# Reading an Acidic, Methionine-Rich Site: A Nanobody on a Phage Protein

The target is a phage protein, and the sequence shown may be only one domain of it. The binder is a nanobody, a single antibody domain that reaches its target mainly through three loops, CDR1 to CDR3. Residues are numbered sequentially along each chain as shown.

Target: MTLDEFKKSGLELEHDCIVIDDDNQTNIIKFWFEAVSTRDTNELIKVYVATDWAVEFSFNVMVDDTPETLIHMAESCIKDAYNDENV

Starting nanobody: QVQLQESGGGLVQAGESLRLSCAASGGTSRIDEMGWFRQAPGKEREFVASIIVDLGKPYAMDFVKGRFTISRDNSKNTLYLQMNSLKPEDTAVYYCAAGRRPGYLIEAEEYNYWGQGTQVTVSS

Structure prediction before any mutation:
Amino acid sequence: MTLDEFKKSGLELEHDCIVIDDDNQTNIIKFWFEAVSTRDTNELIKVYVATDWAVEFSFNVMVDDTPETLIHMAESCIKDAYNDENV
Amino acid sequence: QVQLQESGGGLVQAGESLRLSCAASGGTSRIDEMGWFRQAPGKEREFVASIIVDLGKPYAMDFVKGRFTISRDNSKNTLYLQMNSLKPEDTAVYYCAAGRRPGYLIEAEEYNYWGQGTQVTVSS
Repeated sequence: MTLDEFKKSGLELEHDCIVIDDDNQTNIIKFWFEAVSTRDTNELIKVYVATDWAVEFSFNVMVDDTPETLIHMAESCIKDAYNDENV
Repeated sequence: QVQLQESGGGLVQAGESLRLSCAASGGTSRIDEMGWFRQAPGKEREFVASIIVDLGKPYAMDFVKGRFTISRDNSKNTLYLQMNSLKPEDTAVYYCAAGRRPGYLIEAEEYNYWGQGTQVTVSS
């Protein structure tokens, strides 16, 4: 994904991650992608994600992964972080 | 606790094939990525390949592309590494690893759970 493709992807817009806690309460965590970078291998791109929950993280994706895939992976990271805070 | 158990290592001749298995048990619902690392004598532990569990999407290092294939059987919670056209330089202890986050985790420090390792020895 090029910088131009990233800016056109809608990834920098806010997305909602729905998390259900141990008390079966629905929590909504807003997140957005802030930047991408190319790693030295040129096969992986590191993406950076911010949230309104004071959690920030990054992960690698393949250059041909879709914005939908990136959103799914970001949601998985948020859910893992949320569960760790509630353990 | 998540537990990982490797199997399938052994002694083979150059050009032969082996399939490694890694069975995951205990708390496996929190595993989002699984991968293989290897460590040759006197060297650092080295990333080989990983797969994102939910997506089934593999990633492998260039030095094994075309020869090694990572896959996972979701019904058995078992990770595989099919190793074809083995070379003496593939000799190492192979480790299964599991991470609680996806992200094509290529660094050992990003993985939360580790197996004990299985020895692969390739003679010329």

The site joins a helix to a neighboring strand. The target's helix offers Met73 and Cys77, with the acids Asp80 and Asp84 further along; its strand offers Leu44 and the stretch from Asn60 to Met62. Asp65 lies in a loop. In the starting model, CDR3 of the binder ran along the strand, CDR2 covered Met73 and Leu44, and binder arginines faced the helix acids. No laboratory affinity measurements support the outcomes below; structures and outcomes alike were computed. Each variant was compared with the incumbent, the best design so far.

## 1. Phenylalanine in place of Gly103

In the variant with phenylalanine in place of Gly103, the bond with the target was predicted to be far weaker than in the incumbent, which was kept. Gly103, in the binder's CDR3, had paired backbone to backbone with target Asn60. The model could no longer place the variant with confidence, so no new contacts can be read. A likely reason is size: glycine has no side chain, and a bulky ring may not fit so close to the strand.

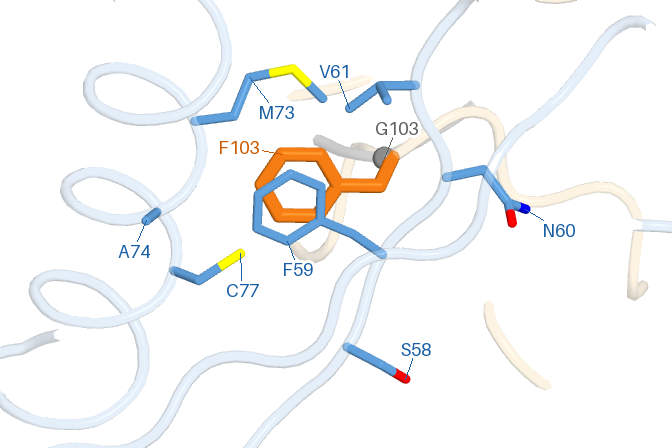
Phenylalanine (orange) in place of the binder's Gly103 (gray), laid onto the earlier design's pose, near target residues Asn60, Val61 and Met73 (blue). Dashes in these pictures mark polar contacts in a single prediction; the text counts only contacts that most of the models share.

## 2. Tyrosine in place of Asp32, threonine in place of Pro58

Together, tyrosine in place of Asp32 and threonine in place of Pro58 rendered the binder stickier toward the target, by prediction, and the pair became the new incumbent. Asp32, in CDR1, had only grazed target Ser76; Tyr32 rested against it. Position 58, in CDR2, had no steady contact before or after. Elsewhere, binder Arg101 gained a salt bridge with Asp80, while Leu55 lost Met73. Removing a negative charge near an acidic helix may have helped, but the two substitutions were not separated.

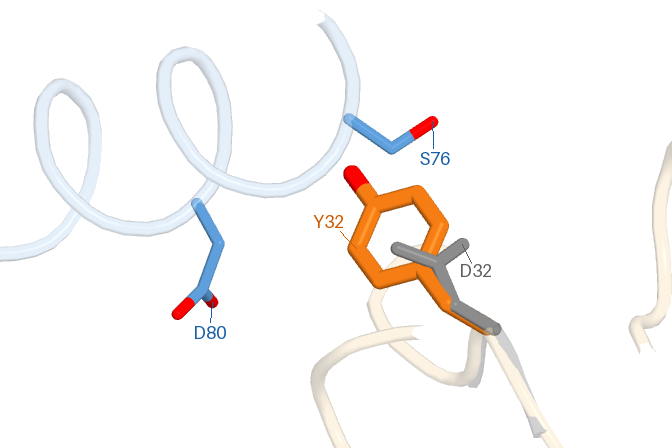
Tyrosine in place of the binder's Asp32, with target residues Ser76 and Asp80.

## 3. Leucine in place of Tyr59, arginine in place of Tyr104

A quick pass on leucine in place of Tyr59 with arginine in place of Tyr104: the pair was predicted to hurt binding badly, and the incumbent stood. Tyr59, in CDR2, had covered target Glu43, Leu44 and Met62. Tyr104, in CDR3, had touched a broad patch from Leu44 to Met73, with hydrogen bonds to Asn60 through its backbone and to Asp65. Neither replacement could be placed reliably. Both substitutions removed an aromatic ring from a largely apolar surface, which may explain the loss, though not which change mattered more.

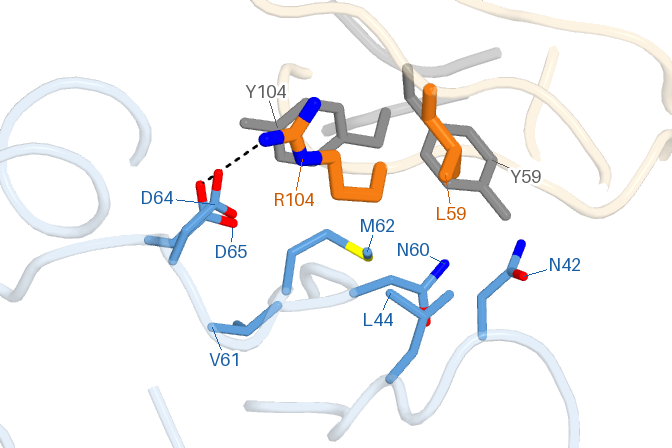
Leucine in place of Tyr59 and arginine in place of Tyr104 on the binder, near target residues Leu44, Asn60, Met62 and Asp65.

## 4. Threonine in place of Tyr104

Carrying threonine in place of Tyr104, the binder was predicted to bind far worse than the incumbent, which remained. This variant tested the CDR3 position alone. Tyr104 had spread across target Leu44, Val61, Met62 and Met73 while also bonding to Asp65; the threonine design had no dependable pose. Threonine keeps a hydroxyl but is much smaller and has no ring, so lost apolar coverage is the probable cause.

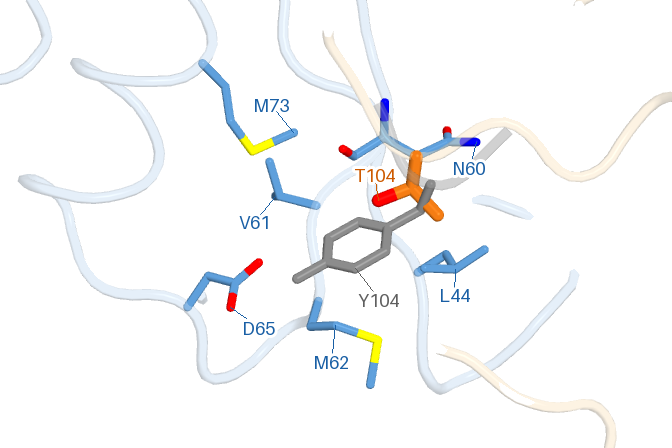
Threonine in place of the binder's Tyr104, laid onto the earlier design's pose, near target residues Leu44, Val61, Met62 and Asp65.

## 5. Aspartate in place of Arg30, tryptophan in place of Tyr59

If the incumbent was edited by aspartate in place of Arg30 and tryptophan in place of Tyr59, it was expected to bind the target much less strongly, so it was left unchanged. Arg30, in CDR1, had formed salt bridges with target Asp80 and Asp84; Tyr59 had covered Glu43, Leu44 and Met62. The new arrangement was too uncertain to read. Aspartate would set negative charge against negative charge, a plausible source of harm, but the share owed to tryptophan is unknown.

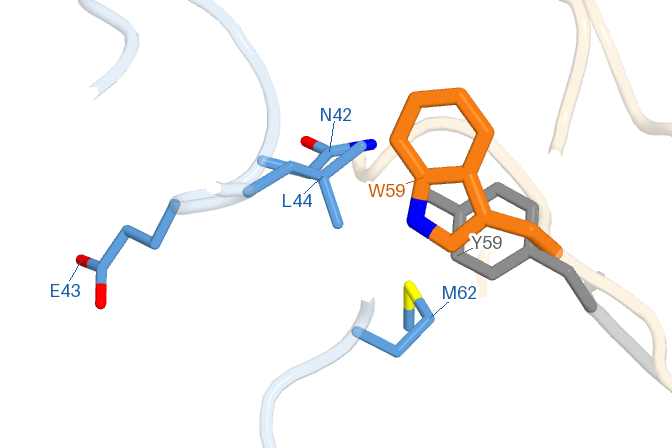
Tryptophan in place of the binder's Tyr59, near target residues Glu43, Leu44 and Met62.

## 6. Glycine in place of Leu55

Owing to glycine in place of Leu55, the complex was predicted to weaken greatly, and the incumbent was retained. Leu55, in CDR2, had rested on target His72. With glycine there, the model gave no trustworthy placement. Because this substitution stood alone, the loss can be assigned to it; the simplest inference is that the site needs the apolar bulk that glycine lacks.

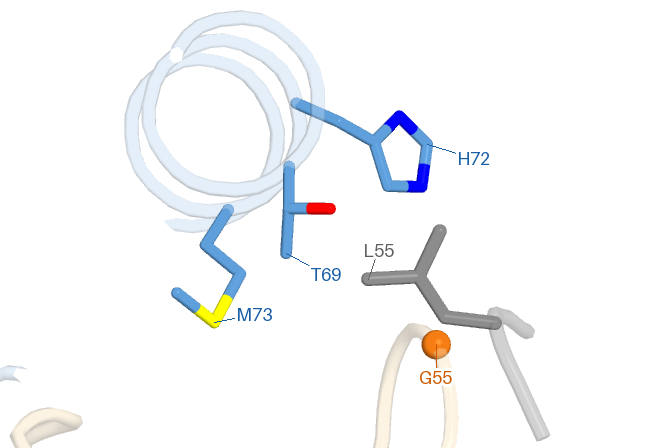
Glycine in place of the binder's Leu55, near target residues Thr69, His72 and Met73.

## 7. Histidine in place of Arg30, valine in place of Arg101

In the variant with histidine in place of Arg30 and valine in place of Arg101, the bond with the target was predicted to be far weaker than in the incumbent, which was not replaced. Arg30 had bridged target Asp80 and Asp84; Arg101, in CDR3, had bridged Asp80 and touched Cys77. The variant's pose was unreliable. Valine carries no charge and histidine is often neutral, so the acids probably lost much of their electrostatic partnership. The two effects cannot be divided.

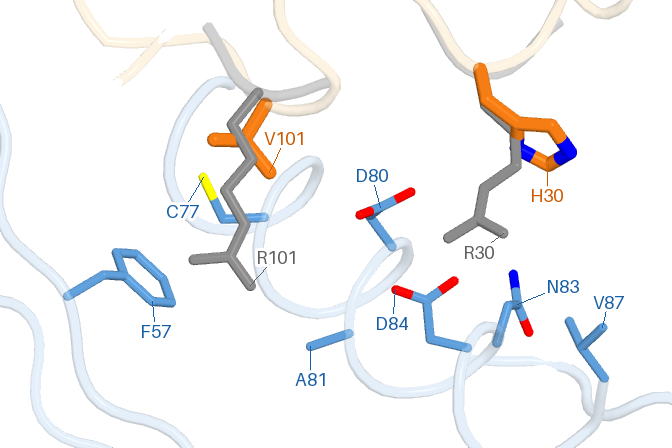
Histidine in place of Arg30 and valine in place of Arg101 on the binder, near target residues Cys77, Asp80 and Asp84.

## 8. Tyrosine in place of Leu105

Tyrosine in place of Leu105 rendered the binder stickier toward the target, by prediction, and was carried forward into a new incumbent. Leu105, in CDR3, had made no steady contact. Tyr105 lay against target Phe59, although neighboring Ile106 gave up its contact with Leu44. Contact between two aromatic rings is a reasonable explanation for the gain, and here a single substitution accounts for it.

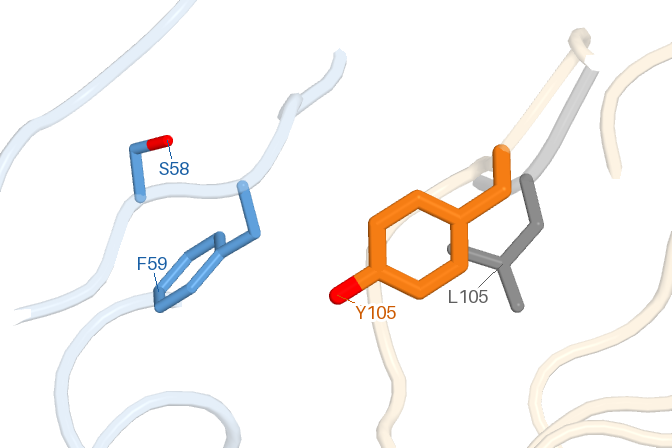
Tyrosine in place of the binder's Leu105, near target residues Ser58 and Phe59.

## 9. Aspartate in place of Arg101, isoleucine in place of Pro102

A quick pass on aspartate in place of Arg101 with isoleucine in place of Pro102: the pair was predicted to hurt binding severely, and the incumbent stayed. Arg101 had bridged target Asp80, and Pro102, beside it in CDR3, had rested on Met73 and Ser76. No firm pose emerged. Reversing the charge opposite Asp80 probably contributed; the effect of isoleucine remains unresolved.

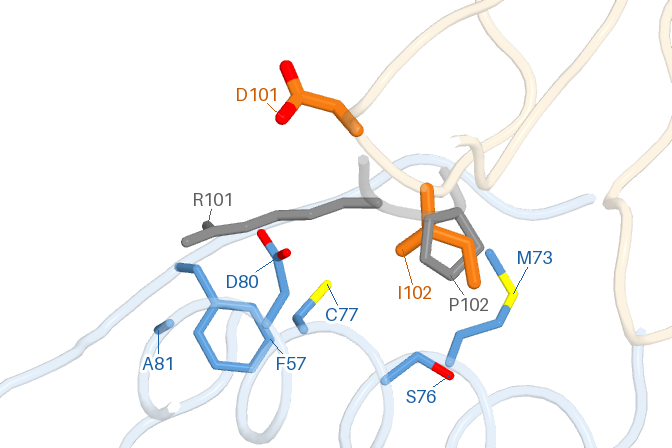
Aspartate in place of Arg101 and isoleucine in place of Pro102 on the binder, near target residues Met73, Ser76 and Asp80.

## 10. Lysine in place of Tyr59, serine in place of Ile106

Carrying lysine in place of Tyr59 and serine in place of Ile106, the binder was predicted to bind worse than the incumbent, which held its place. Here the contacts could be read. Lys59 kept target Met62 but lost Glu43 and Leu44, and Ser106 lost the faint touches Ile106 had made. Binder Lys65 also lost its salt bridge with Glu43, and Tyr104 lost Leu44 and Val61. Replacing two largely apolar side chains with polar ones likely thinned the cover over the strand.

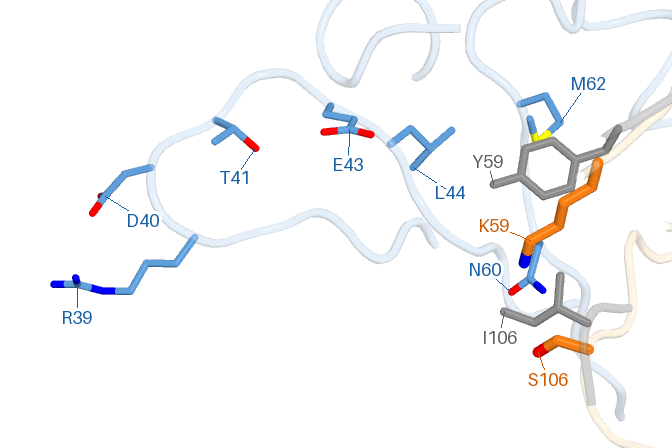
Lysine in place of Tyr59 and serine in place of Ile106 on the binder, near target residues Glu43, Leu44 and Met62.

## 11. Methionine in place of Gly103, threonine in place of Tyr105

If the incumbent was edited by methionine in place of Gly103 and threonine in place of Tyr105, it was expected to bind the target far less strongly; it was kept as it was. Gly103 had held its backbone pairing with target Asn60, and Tyr105 had lain against Phe59. The model lost confidence in the placement. As with phenylalanine earlier, a side chain at 103 may crowd the strand, but threonine's part is not isolated.

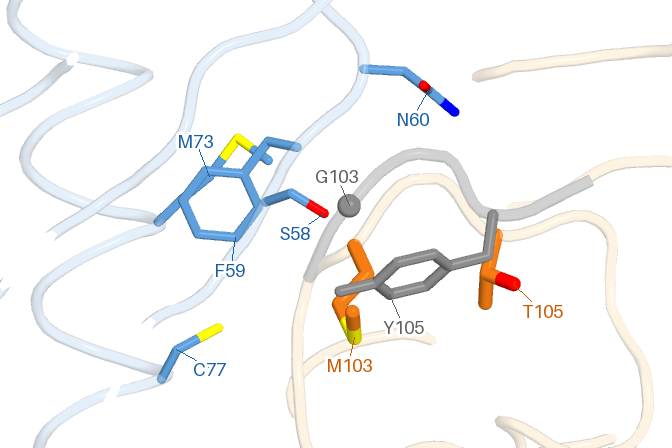
Methionine in place of Gly103 and threonine in place of Tyr105 on the binder, near target residues Phe59 and Asn60.

## 12. Isoleucine in place of Tyr104, glutamine in place of Tyr105

Owing to isoleucine in place of Tyr104 and glutamine in place of Tyr105, the complex was predicted to weaken greatly, and the incumbent remained. Tyr104 had joined apolar contact with a hydrogen bond to target Asp65; Tyr105 had met Phe59. The variant could not be placed dependably. Isoleucine is apolar but has neither ring nor hydroxyl, which suggests that greasiness alone does not suffice at 104, though the glutamine may share the blame.

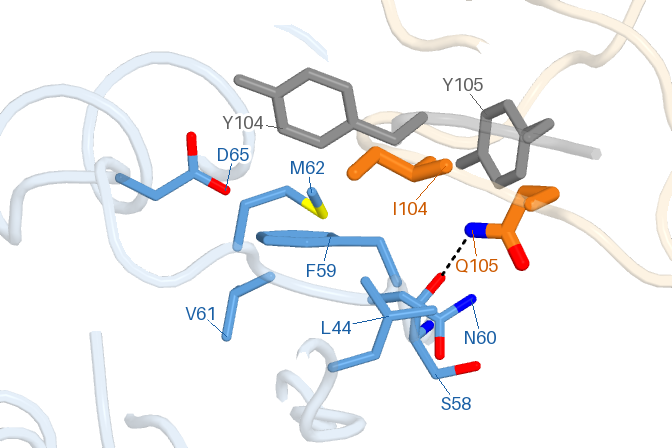
Isoleucine in place of Tyr104 and glutamine in place of Tyr105 on the binder, near target residues Leu44, Phe59, Met62 and Asp65.

## 13. Glutamine in place of Tyr32, arginine in place of Glu107

In the variant with glutamine in place of Tyr32 and arginine in place of Glu107, the bond with the target was predicted to be stronger than in the incumbent, and both substitutions were carried forward. The direct contacts hardly explain this: residue 32 only brushed target Ser76 before and after, and residue 107, in CDR3, touched nothing steadily. Leu55 regained Met73. Exchanging a negative charge for a positive one may suit an acidic target at longer range, but that is tentative.

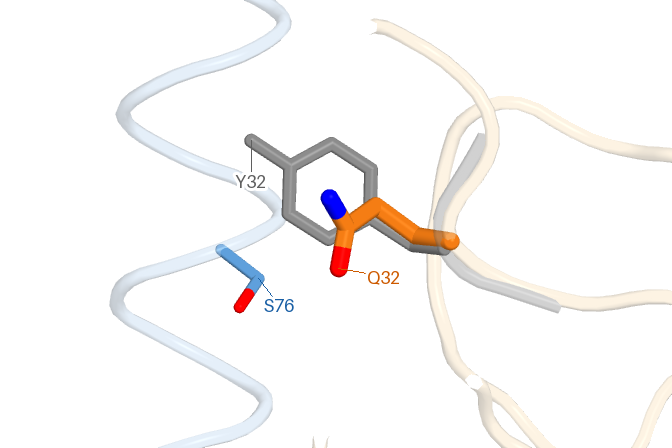
Glutamine in place of the binder's Tyr32, near target residue Ser76.

## 14. Arginine in place of Tyr105

Arginine in place of Tyr105 rendered the binder no more or less sticky toward the target, by prediction, so the incumbent kept its tyrosine. Arg105 still lay against target Phe59, and its side chain added a hydrogen bond to the backbone of Ser58. Arginine's long side chain can cover a ring much as tyrosine does, which may be why the exchange came out even.

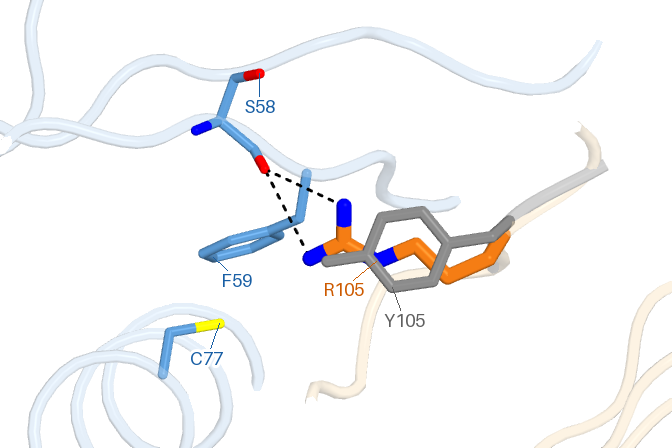
Arginine in place of the binder's Tyr105, near target residues Ser58 and Phe59.

## 15. Lysine in place of Gln32, serine in place of Tyr104

A quick pass on lysine in place of Gln32 with serine in place of Tyr104: the pair was predicted to hurt binding badly, and the incumbent was unchanged. Gln32 had barely met target Ser76, whereas Tyr104 had its broad contact with the strand and Met73. No credible pose was left to examine. Serine's small size is the likelier culprit, given threonine's failure there alone, but lysine was not tested separately.

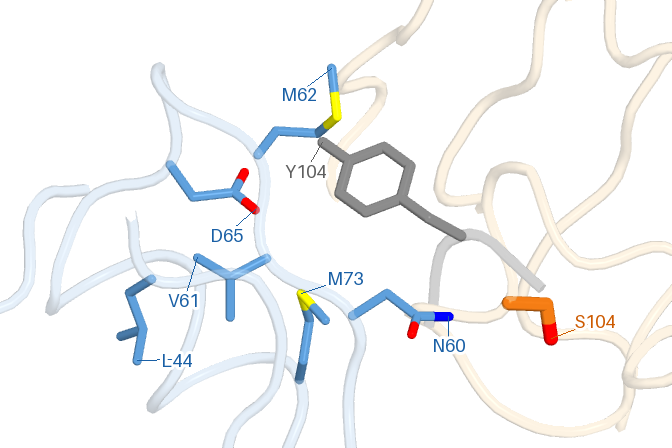
Serine in place of the binder's Tyr104, near target residues Leu44, Val61, Met62 and Asp65.

## 16. Proline in place of Arg101, lysine in place of Tyr104

Carrying proline in place of Arg101 and lysine in place of Tyr104, the binder was predicted to bind far worse than the incumbent, which stood. Arg101 had bridged target Asp80, and Tyr104 had covered the strand. The interface could not be modelled reliably. One substitution removed a charge facing an acid and the other removed a ring facing apolar residues; either could plausibly do harm.

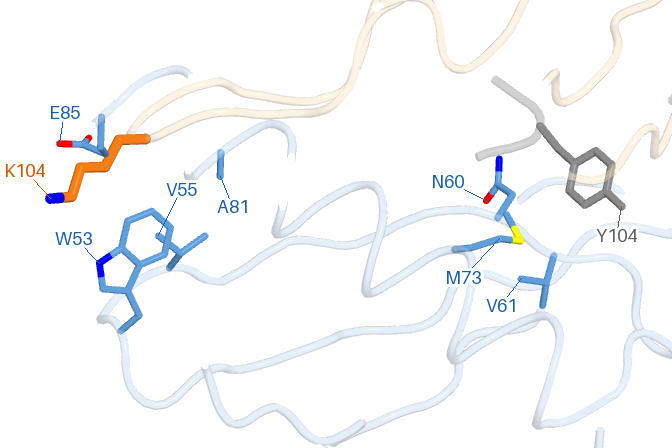
Lysine in place of the binder's Tyr104, laid onto the earlier design's pose, near target residues Asn60, Val61 and Met73.

## 17. Lysine in place of Arg101, tryptophan in place of Tyr104

If the incumbent was edited by lysine in place of Arg101 and tryptophan in place of Tyr104, it was expected to bind the target much less strongly, and it was retained. Lys101 still touched target Cys77 but lost Asp80 despite its positive charge. Trp104 kept its hydrogen bonds to Asn60 and Asp65 yet lost Leu44, Val61 and Met73. Tryptophan's larger ring system may simply fit this surface less well.

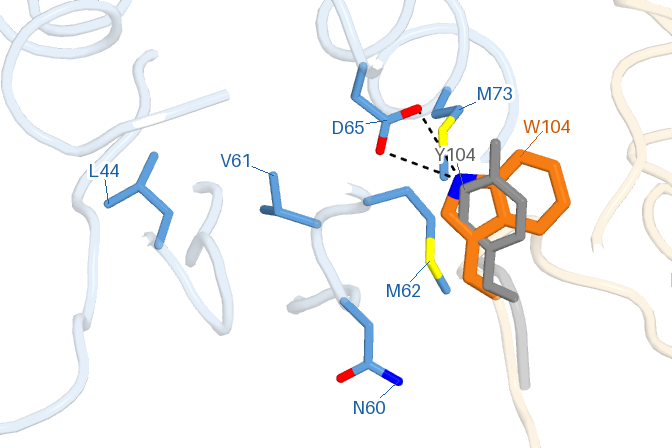
Tryptophan in place of the binder's Tyr104, near target residues Leu44, Val61, Met62 and Met73.

## The best design

The incumbent from the thirteenth variant was the overall best, with a large predicted gain over the start. It carried Gln32, Thr58, Tyr105 and Arg107.

Best nanobody: QVQLQESGGGLVQAGESLRLSCAASGGTSRIQEMGWFRQAPGKEREFVASIIVDLGKTYAMDFVKGRFTISRDNSKNTLYLQMNSLKPEDTAVYYCAAGRRPGYYIRAEEYNYWGQGTQVTVSS

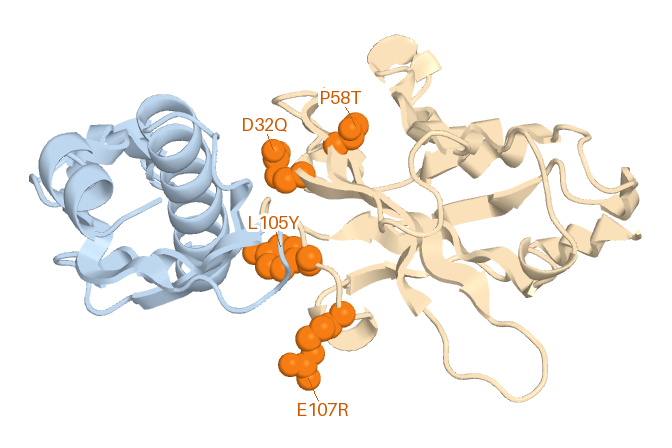
The whole complex, target pale blue and binder pale orange, with the side chains that differ from the starting design as orange spheres.

## What this target wants from a binder

The predictions favor a tyrosine at binder position 104, where it covers the target's strand and Met73 and reaches Asp65. Threonine failed there alone; smaller, charged, purely aliphatic and larger aromatic replacements failed in company. Position 103 favors glycine, and side chains there are best avoided. Position 55 needs apolar bulk such as leucine against His72 and Met73.

Arginines at 30 and 101 appear to suit the acids Asp80 and Asp84. Every replacement tried accompanied a predicted loss, including lysine at 101, but none was tested alone. Tyr59 likewise seems worth keeping over Leu44 and Met62, and Pro102 over Met73, with the same reservation.

Position 105 is more forgiving: tyrosine or arginine can cover Phe59, while threonine and glutamine appeared only in failing pairs. Positions 32, 58 and 107 touch the target little; their changes came with predicted gains, but in pairs, so their separate worth is unsettled. Above all, the predictions advise against placing negative charge opposite the helix acids or trading away the cover over the strand.